The target is a cupin type-2 domain-containing protein from an Alphaproteobacteria bacterium: MADVGTKVIFEDDEVKVWNLIIDPGEASGMHTHGHNYFYYVVEGTNLEIHREDGTIDTVTMQPGDVVGGKEGSTHDAKNIGDTRFRNVLVEMKSS

The starting design is a 65-residue minibinder: MDEEMKEMIMELFRELMKEVFEKGLDEEELEKLKEEYEKKVENNPKLKKVFKVIFKVLRKIFKNQ

Backbone model:
Amino acid sequence: MADVGTKVIFEDDEVKVWNLIIDPGEASGMHTHGHNYFYYVVEGTNLEIHREDGTIDTVTMQPGDVVGGKEGSTHDAKNIGDTRFRNVLVEMKSS
Amino acid sequence: MDEEMKEMIMELFRELMKEVFEKGLDEEELEKLKEEYEKKVENNPKLKKVFKVIFKVLRKIFKNQ
Repeated sequence: MADVGTKVIFEDDEVKVWNLIIDPGEASGMHTHGHNYFYYVVEGTNLEIHREDGTIDTVTMQPGDVVGGKEGSTHDAKNIGDTRFRNVLVEMKSS
Repeated sequence: MDEEMKEMIMELFRELMKEVFEKGLDEEELEKLKEEYEKKVENNPKLKKVFKVIFKVLRKIFKNQ
């Protein structure tokens, strides 16, 4: 199971913050979020989201977009666009 | 966490990240932003806690610019 991000920016007992960076043609890898999270898109692309049940969705990410997600979500994000995807993802270590 | 609280957190996060990434703040401006948003959230204990966390994140992002 892959990590939810590429590089840890900051971590304490309340949060873990990542950059997720996906170059064109690459994917995050199938990953499960261990916490509720949200991220802000710094550099956008077209992502193809592959879920555990086999469903696939396409989403266009623009700089400034904010996405929220729930603990337990499992998916793989593939960059099917021509530009690098980069976000700042915050995992909330709420009890 | 209920859906209403989640929406408030996401909106606060979006607003703060937009200020940092669009405005290109210096350290003095970042502190002024902190004071402004502390006032906005002072009457909501859950948002106060989330704001402290979000601002820690902003400071780390700012230092890495």

The site is a largely hydrophobic surface of β-strands, with aromatic target residues such as F10, F38 and Y40 set among valines. The binder's first helix lies against it through I9, M10, F13, R14, M17 and F21. Its third helix adds V53, K56, V57, K60 and I61, with K56 forming salt bridges to the target's D12 and E14. All structures and outcomes here are computed predictions, with nothing measured at the bench.

Round 1 pairs F13L with F21Y, and the variant underperforms the starting design in silico. The binder's F13 originally nestles among the target's F38, Y39, Y40, V66 and V90, while F21 meets target Y40 and V42. The variant cannot be placed reliably on the target. Either the lost ring or the added hydroxyl could be responsible. The starting design remains the parent sequence, the best so far and the basis for the next substitutions.

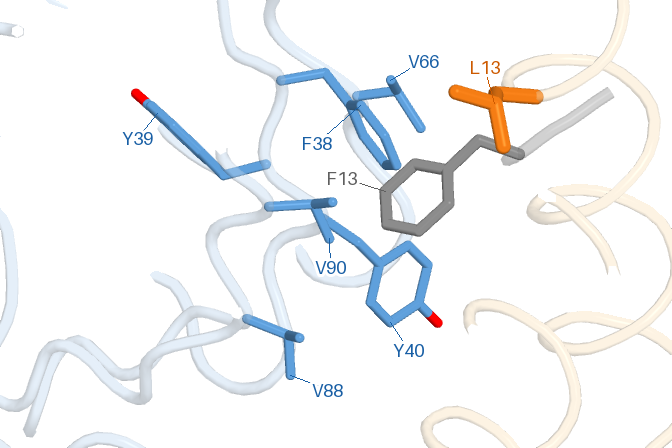
F13L beside target F38, Y40 and V90, with the old side chain in gray, the new one in orange and target residues in blue. Each close-up shows one of several predicted models, with close polar atoms joined by dashes; the text goes by what most predictions agree on, which may be fewer bonds.

Round 2 tries M1H and M17Y, which together underperform badly in silico. M1 has no consistent partner, whereas M17 rests against the target's Y40 and V88. A rigid, bulky tyrosine may fit poorly where a flexible methionine sits, but the variant's docking is too uncertain to show this, and M1H may contribute.

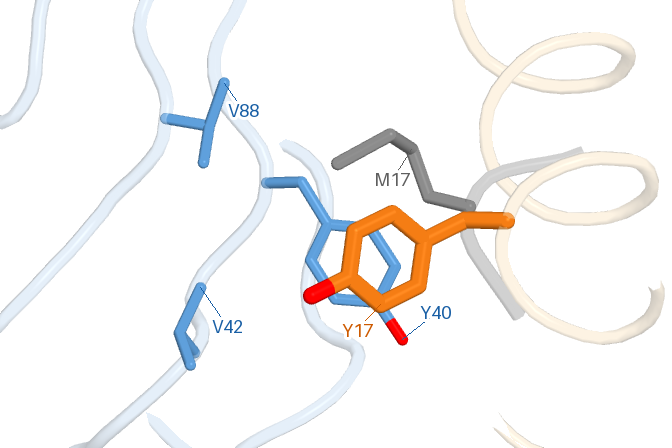
M17Y with target residues Y40, V42 and V88.

In round 3, F13V and F21H underperform the parent sequence. Both replace phenylalanines that lie against the target's Y40, and no dependable binding geometry emerges. Valine is shorter and less comfortable in a helix, and histidine is more polar, so either could plausibly erode the hydrophobic face of the first helix.

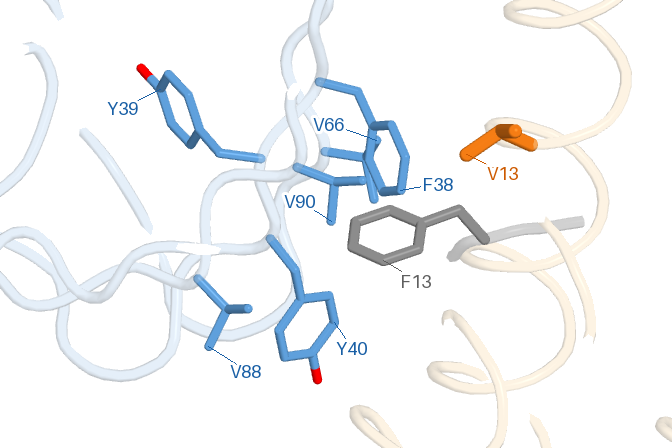
F13V among the target's F38, Y39, Y40, V66, V88 and V90.

Round 4 changes two neighbors, M17A and K18L, and underperforms in silico. Alanine probably lacks methionine's reach toward the target's Y40 and V88, while the original K18 only grazes Y40. Without a trustworthy model of the new complex, it is unclear what the leucine does.

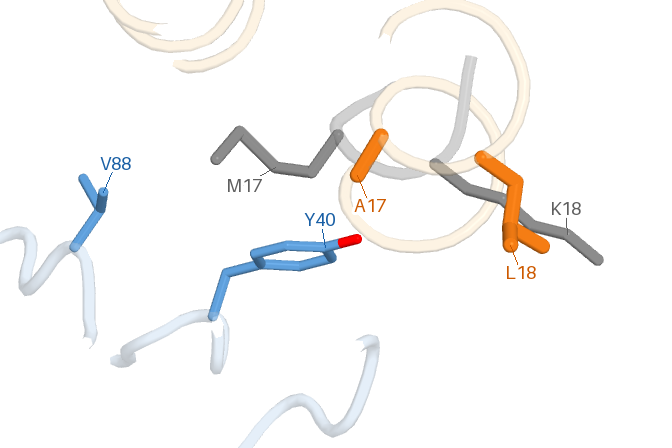
M17A and K18L next to target Y40 and V88.

Round 5 combines E3P with I9L, and the result outperforms the parent sequence in silico. Leucine keeps isoleucine's contact with the target's F38 and also reaches M92. E3 only brushes target K70, and the proline replacing it has no regular partner. The binder shifts, bringing its K6 against target M92 and its M1 against target E14, with a backbone hydrogen bond between M1 and target K93. In exchange, binder M10 leaves the target's V67 and G68, and F13 leaves Y39.

Leucine's shape may suit this nonpolar patch, and proline is often tolerated at the start of a helix, but their effects cannot be separated. Both substitutions carry forward.

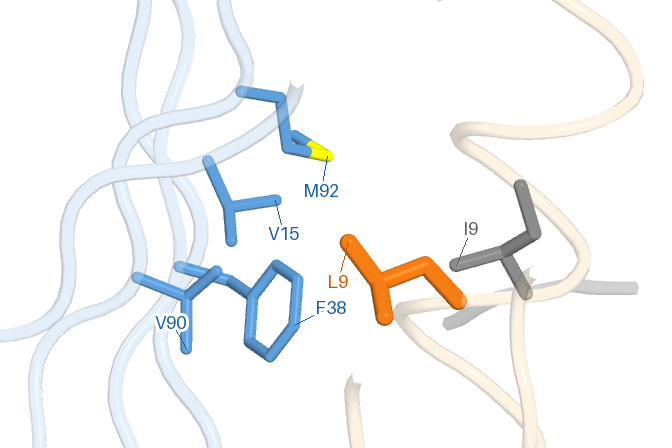
I9L near target V15, F38, V90 and M92, with the old binder superimposed on the new pose.

Round 6 introduces F13W and E22T, which underperform the new parent sequence. F13 now touches the target's F38, V88 and V90, and tryptophan extends that reach to Y39, Y40 and V66. Threonine gives up E22's glancing contact with target Y40. As the binder moves, K56 regains its salt bridge to target D12, but M1 and K6 lose the contacts acquired in round 5. A larger ring can evidently touch more of the target without the design improving overall.

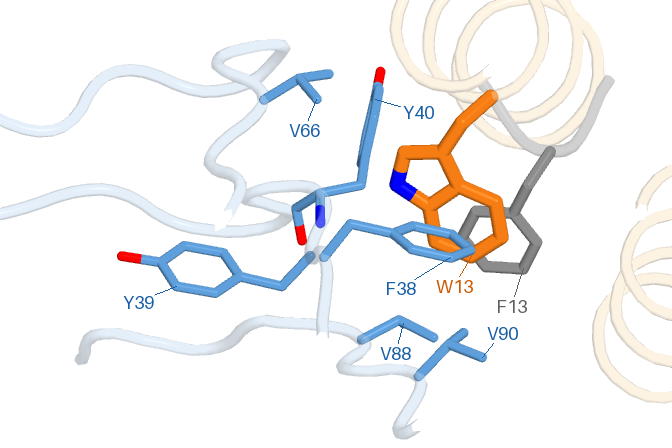
F13W against target F38, Y39, Y40, V66, V88 and V90.

With M1A and F13Y, round 7 underperforms in silico. Tyrosine retains the phenylalanine's partners, adds target Y39 and Y40, and hydrogen bonds to the backbone of V88. Alanine, however, loses M1's hold on target E14 and K93 and merely skims S95. The binder's K6 and L9 also part from target M92, and V57 from target F10. These losses may outweigh whatever the tyrosine offers.

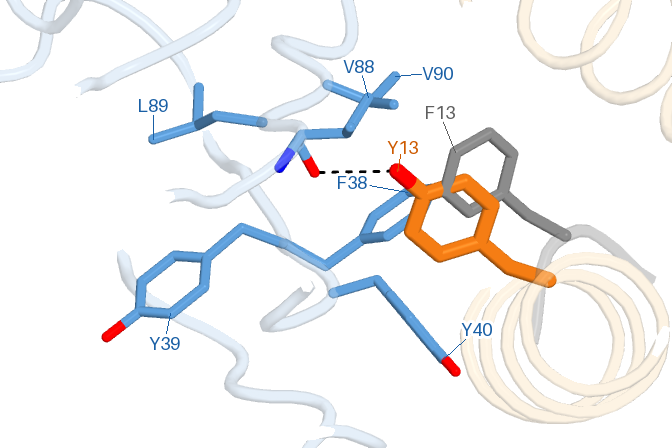
F13Y with the target's F38, Y39, Y40, V88, L89 and V90.

Round 8 makes the substitutions M17Q and F21Y and underperforms by a wide margin. In the parent sequence, these first-helix residues together cover the target's Y40, V42 and V88. The variant has no well-defined placement. Both replacements add polar groups, which are likely costly to bury against valines that offer no side-chain hydrogen bonds.

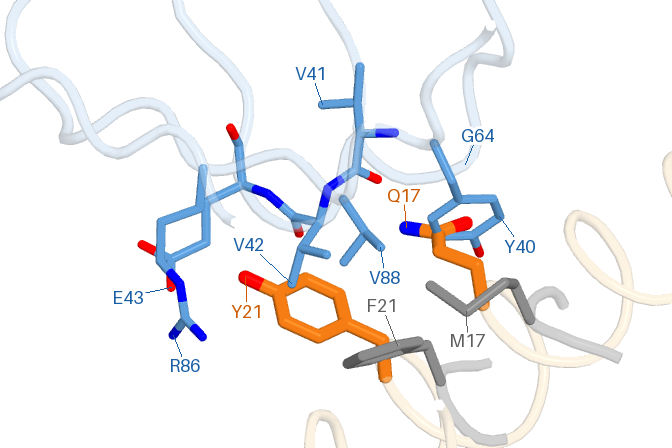
M17Q and F21Y overlaid on the parent sequence's pose, near target residues including Y40, V42 and V88.

Round 9, M10F with F13L, also underperforms heavily in silico. Both original side chains lean on the target's F38, and F13 reaches V88 and V90 as well. The pair effectively moves an aromatic ring one helical turn back, which may crowd one spot and leave a hollow at the other, although the predicted complex is too uncertain to tell.

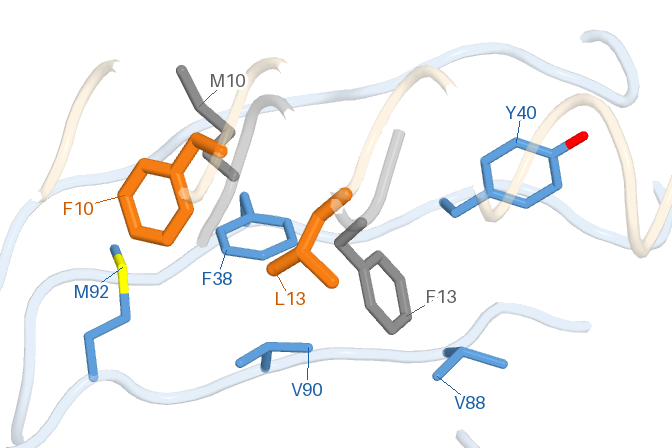
M10F and F13L placed on the parent sequence's pose, with target F38, Y40, V88, V90 and M92.

Round 10 moves to the third helix with V53T and K56S, and the variant greatly underperforms the parent sequence. V53 sits against the target's V15, and K56 lies along target F10. Threonine swaps a methyl for a hydroxyl, and serine lacks lysine's long hydrocarbon stem. Lost nonpolar contact is a reasonable guess, though there is no reliable docked structure to check it against.

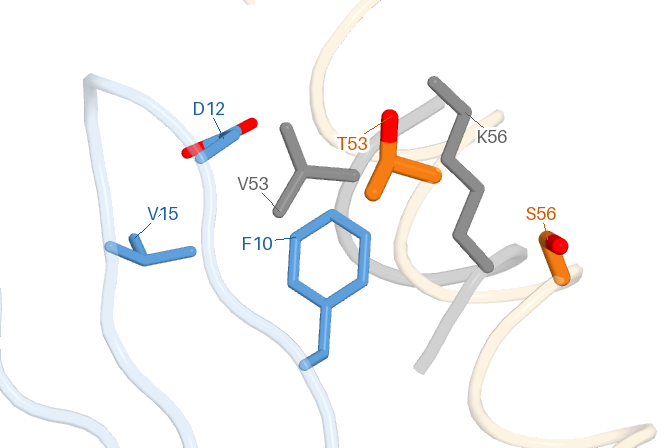
V53T and K56S overlaid on the parent sequence's pose beside target F10, D12 and V15.

In round 11, R14L and K56M underperform in silico. Each keeps its predecessor's partner, with leucine on the target's V66 and methionine on F10. Nearby, binder V53 takes over from V57 against target F10, and K60 replaces I61 against target I9, adding a hydrogen bond to its backbone. These trades do not clearly explain the result. Removing positive charge could matter, given the target's acidic D12 and E14.

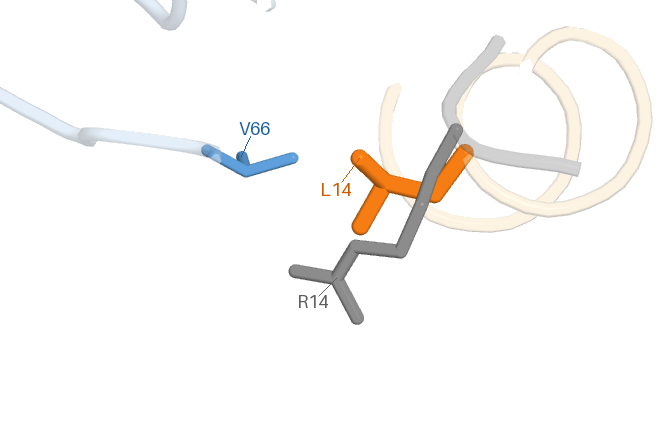
R14L beside the target's V66.

Round 12 brings F13M together with R14E, and the pair underperforms sharply. Methionine removes the flat ring that meets the target's F38, V88 and V90, while glutamate shortens the side chain on target V66 and reverses its charge. Either could disturb the fit, and the prediction settles on no convincing arrangement.

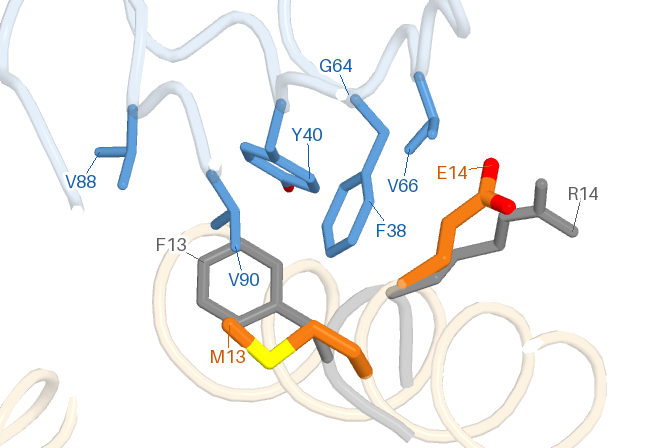
F13M and R14E superimposed on the parent sequence's pose, near target residues including F38, V66 and V90.

Round 13 tests L9R and L58V, which outperform the parent sequence in silico by a large margin. Arginine preserves leucine's contacts with the target's F38 and M92 and adds a hydrogen bond to the backbone of S95. This may suit a position at the rim of the site, where the stem can cover nonpolar surface while the charged tip finds a polar partner. The binder shifts, setting F13 against target Y39 and Y40 and I54 against target F38, while M1 and K6 give up their round 5 contacts.

Position 58 has no consistent target contact before or after, but valine might alter how the helices settle together, so arginine cannot take sole credit. Both substitutions join the parent sequence.

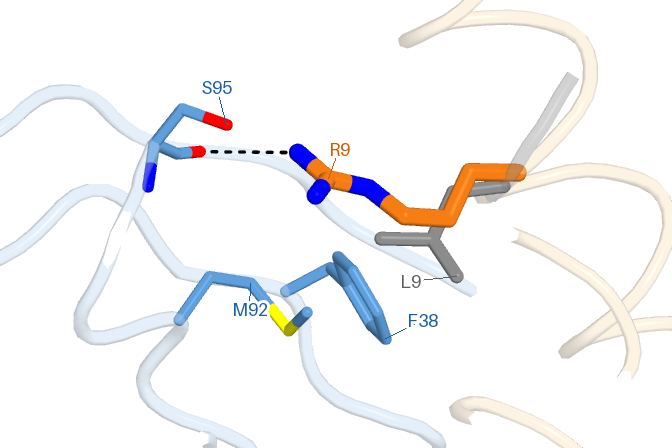
L9R with target F38, M92 and S95, showing the old binder laid over the new pose.

Round 14 makes a single substitution, I61V, and outperforms in silico. Isoleucine at this third-helix position touches the target's V17 and V88, while valine, one carbon smaller, touches only V88. The lost contact does not itself explain the gain, though a smaller side chain may let the helix sit more comfortably. V61 is kept.

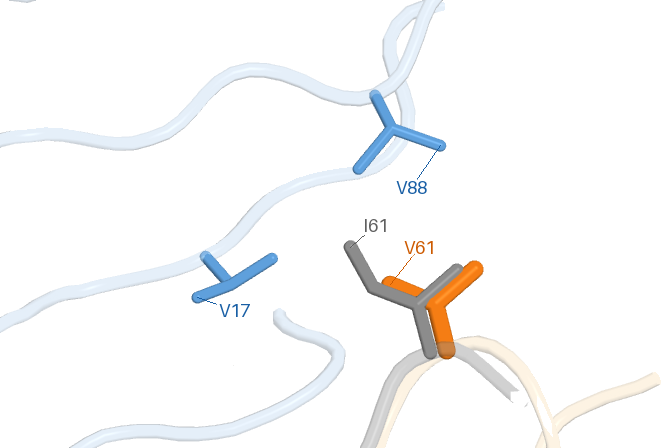
I61V next to target V17 and V88.

Round 15 tries M17L alone, which underperforms the updated parent sequence. Leucine meets the same target residues as methionine, Y40 and V88, so the partners offer no explanation. Methionine's unbranched, flexible chain may simply follow this surface better.

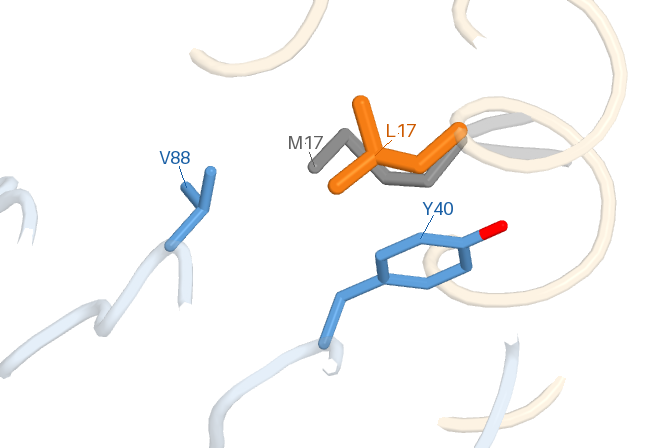
M17L against the target's Y40 and V88.

Round 16 combines M17L with I54L and underperforms severely in silico. Position 17 still meets target Y40 and V88, and position 54 still meets target F38. Because M17L alone costs less, I54L appears to add a penalty of its own in this background, perhaps because moving the side chain's branch point spoils the fit against the ring.

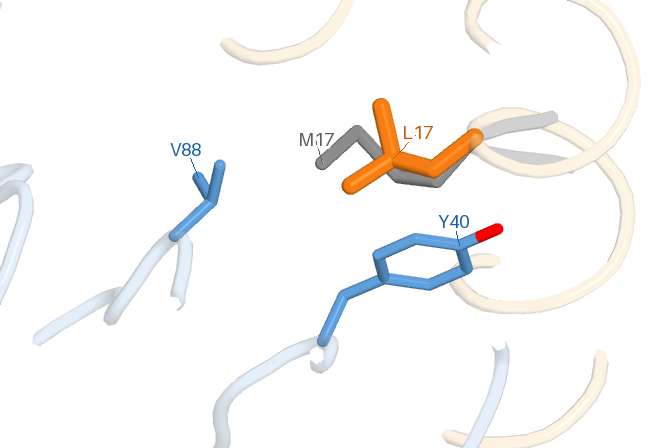
M17L in the round 16 variant, with target Y40 and V88.

The best design overall comes from round 14. It carries E3P, I9R, L58V and I61V, far outperforms the starting design in silico, and has a confidently predicted interface.

Its sequence is: MDPEMKEMRMELFRELMKEVFEKGLDEEELEKLKEEYEKKVENNPKLKKVFKVIFKVVRKVFKNQ

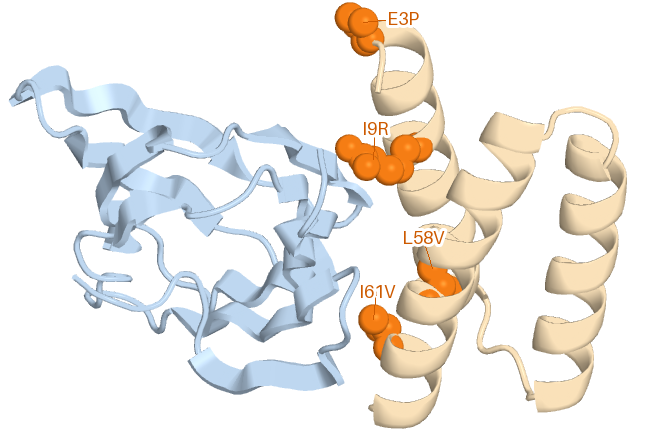
The whole final complex, with the target in pale blue, the binder in pale orange and side chains that differ from the start as orange spheres.

Against this target, the predictions favor a hydrophobic stripe along the binder's first helix, with M10, F13, M17 and F21 covering the target's F38, Y40 and surrounding valines. Methionine is preferred at 17, even over leucine. Every variant that replaces phenylalanine at 13 or 21 underperforms, although each carries a second substitution. At position 9, a long side chain with a polar tip appears welcome. Arginine, which arrives together with V58, still lies against target F38 and M92 in the final model, though its hydrogen bond to S95 does not persist.

On the third helix, the predictions favor isoleucine at 54 against target F38 and the smaller valine at 61 against target V88. The best design also retains V57 among the target's valines, K56 across target F10 with salt bridges to D12 and E14, and, back on the first helix, R14 on target V66. The changes to avoid, as far as these mostly paired substitutions can show, are adding polar groups to the hydrophobic center, resizing its phenylalanines, and stripping positive charge from its edges.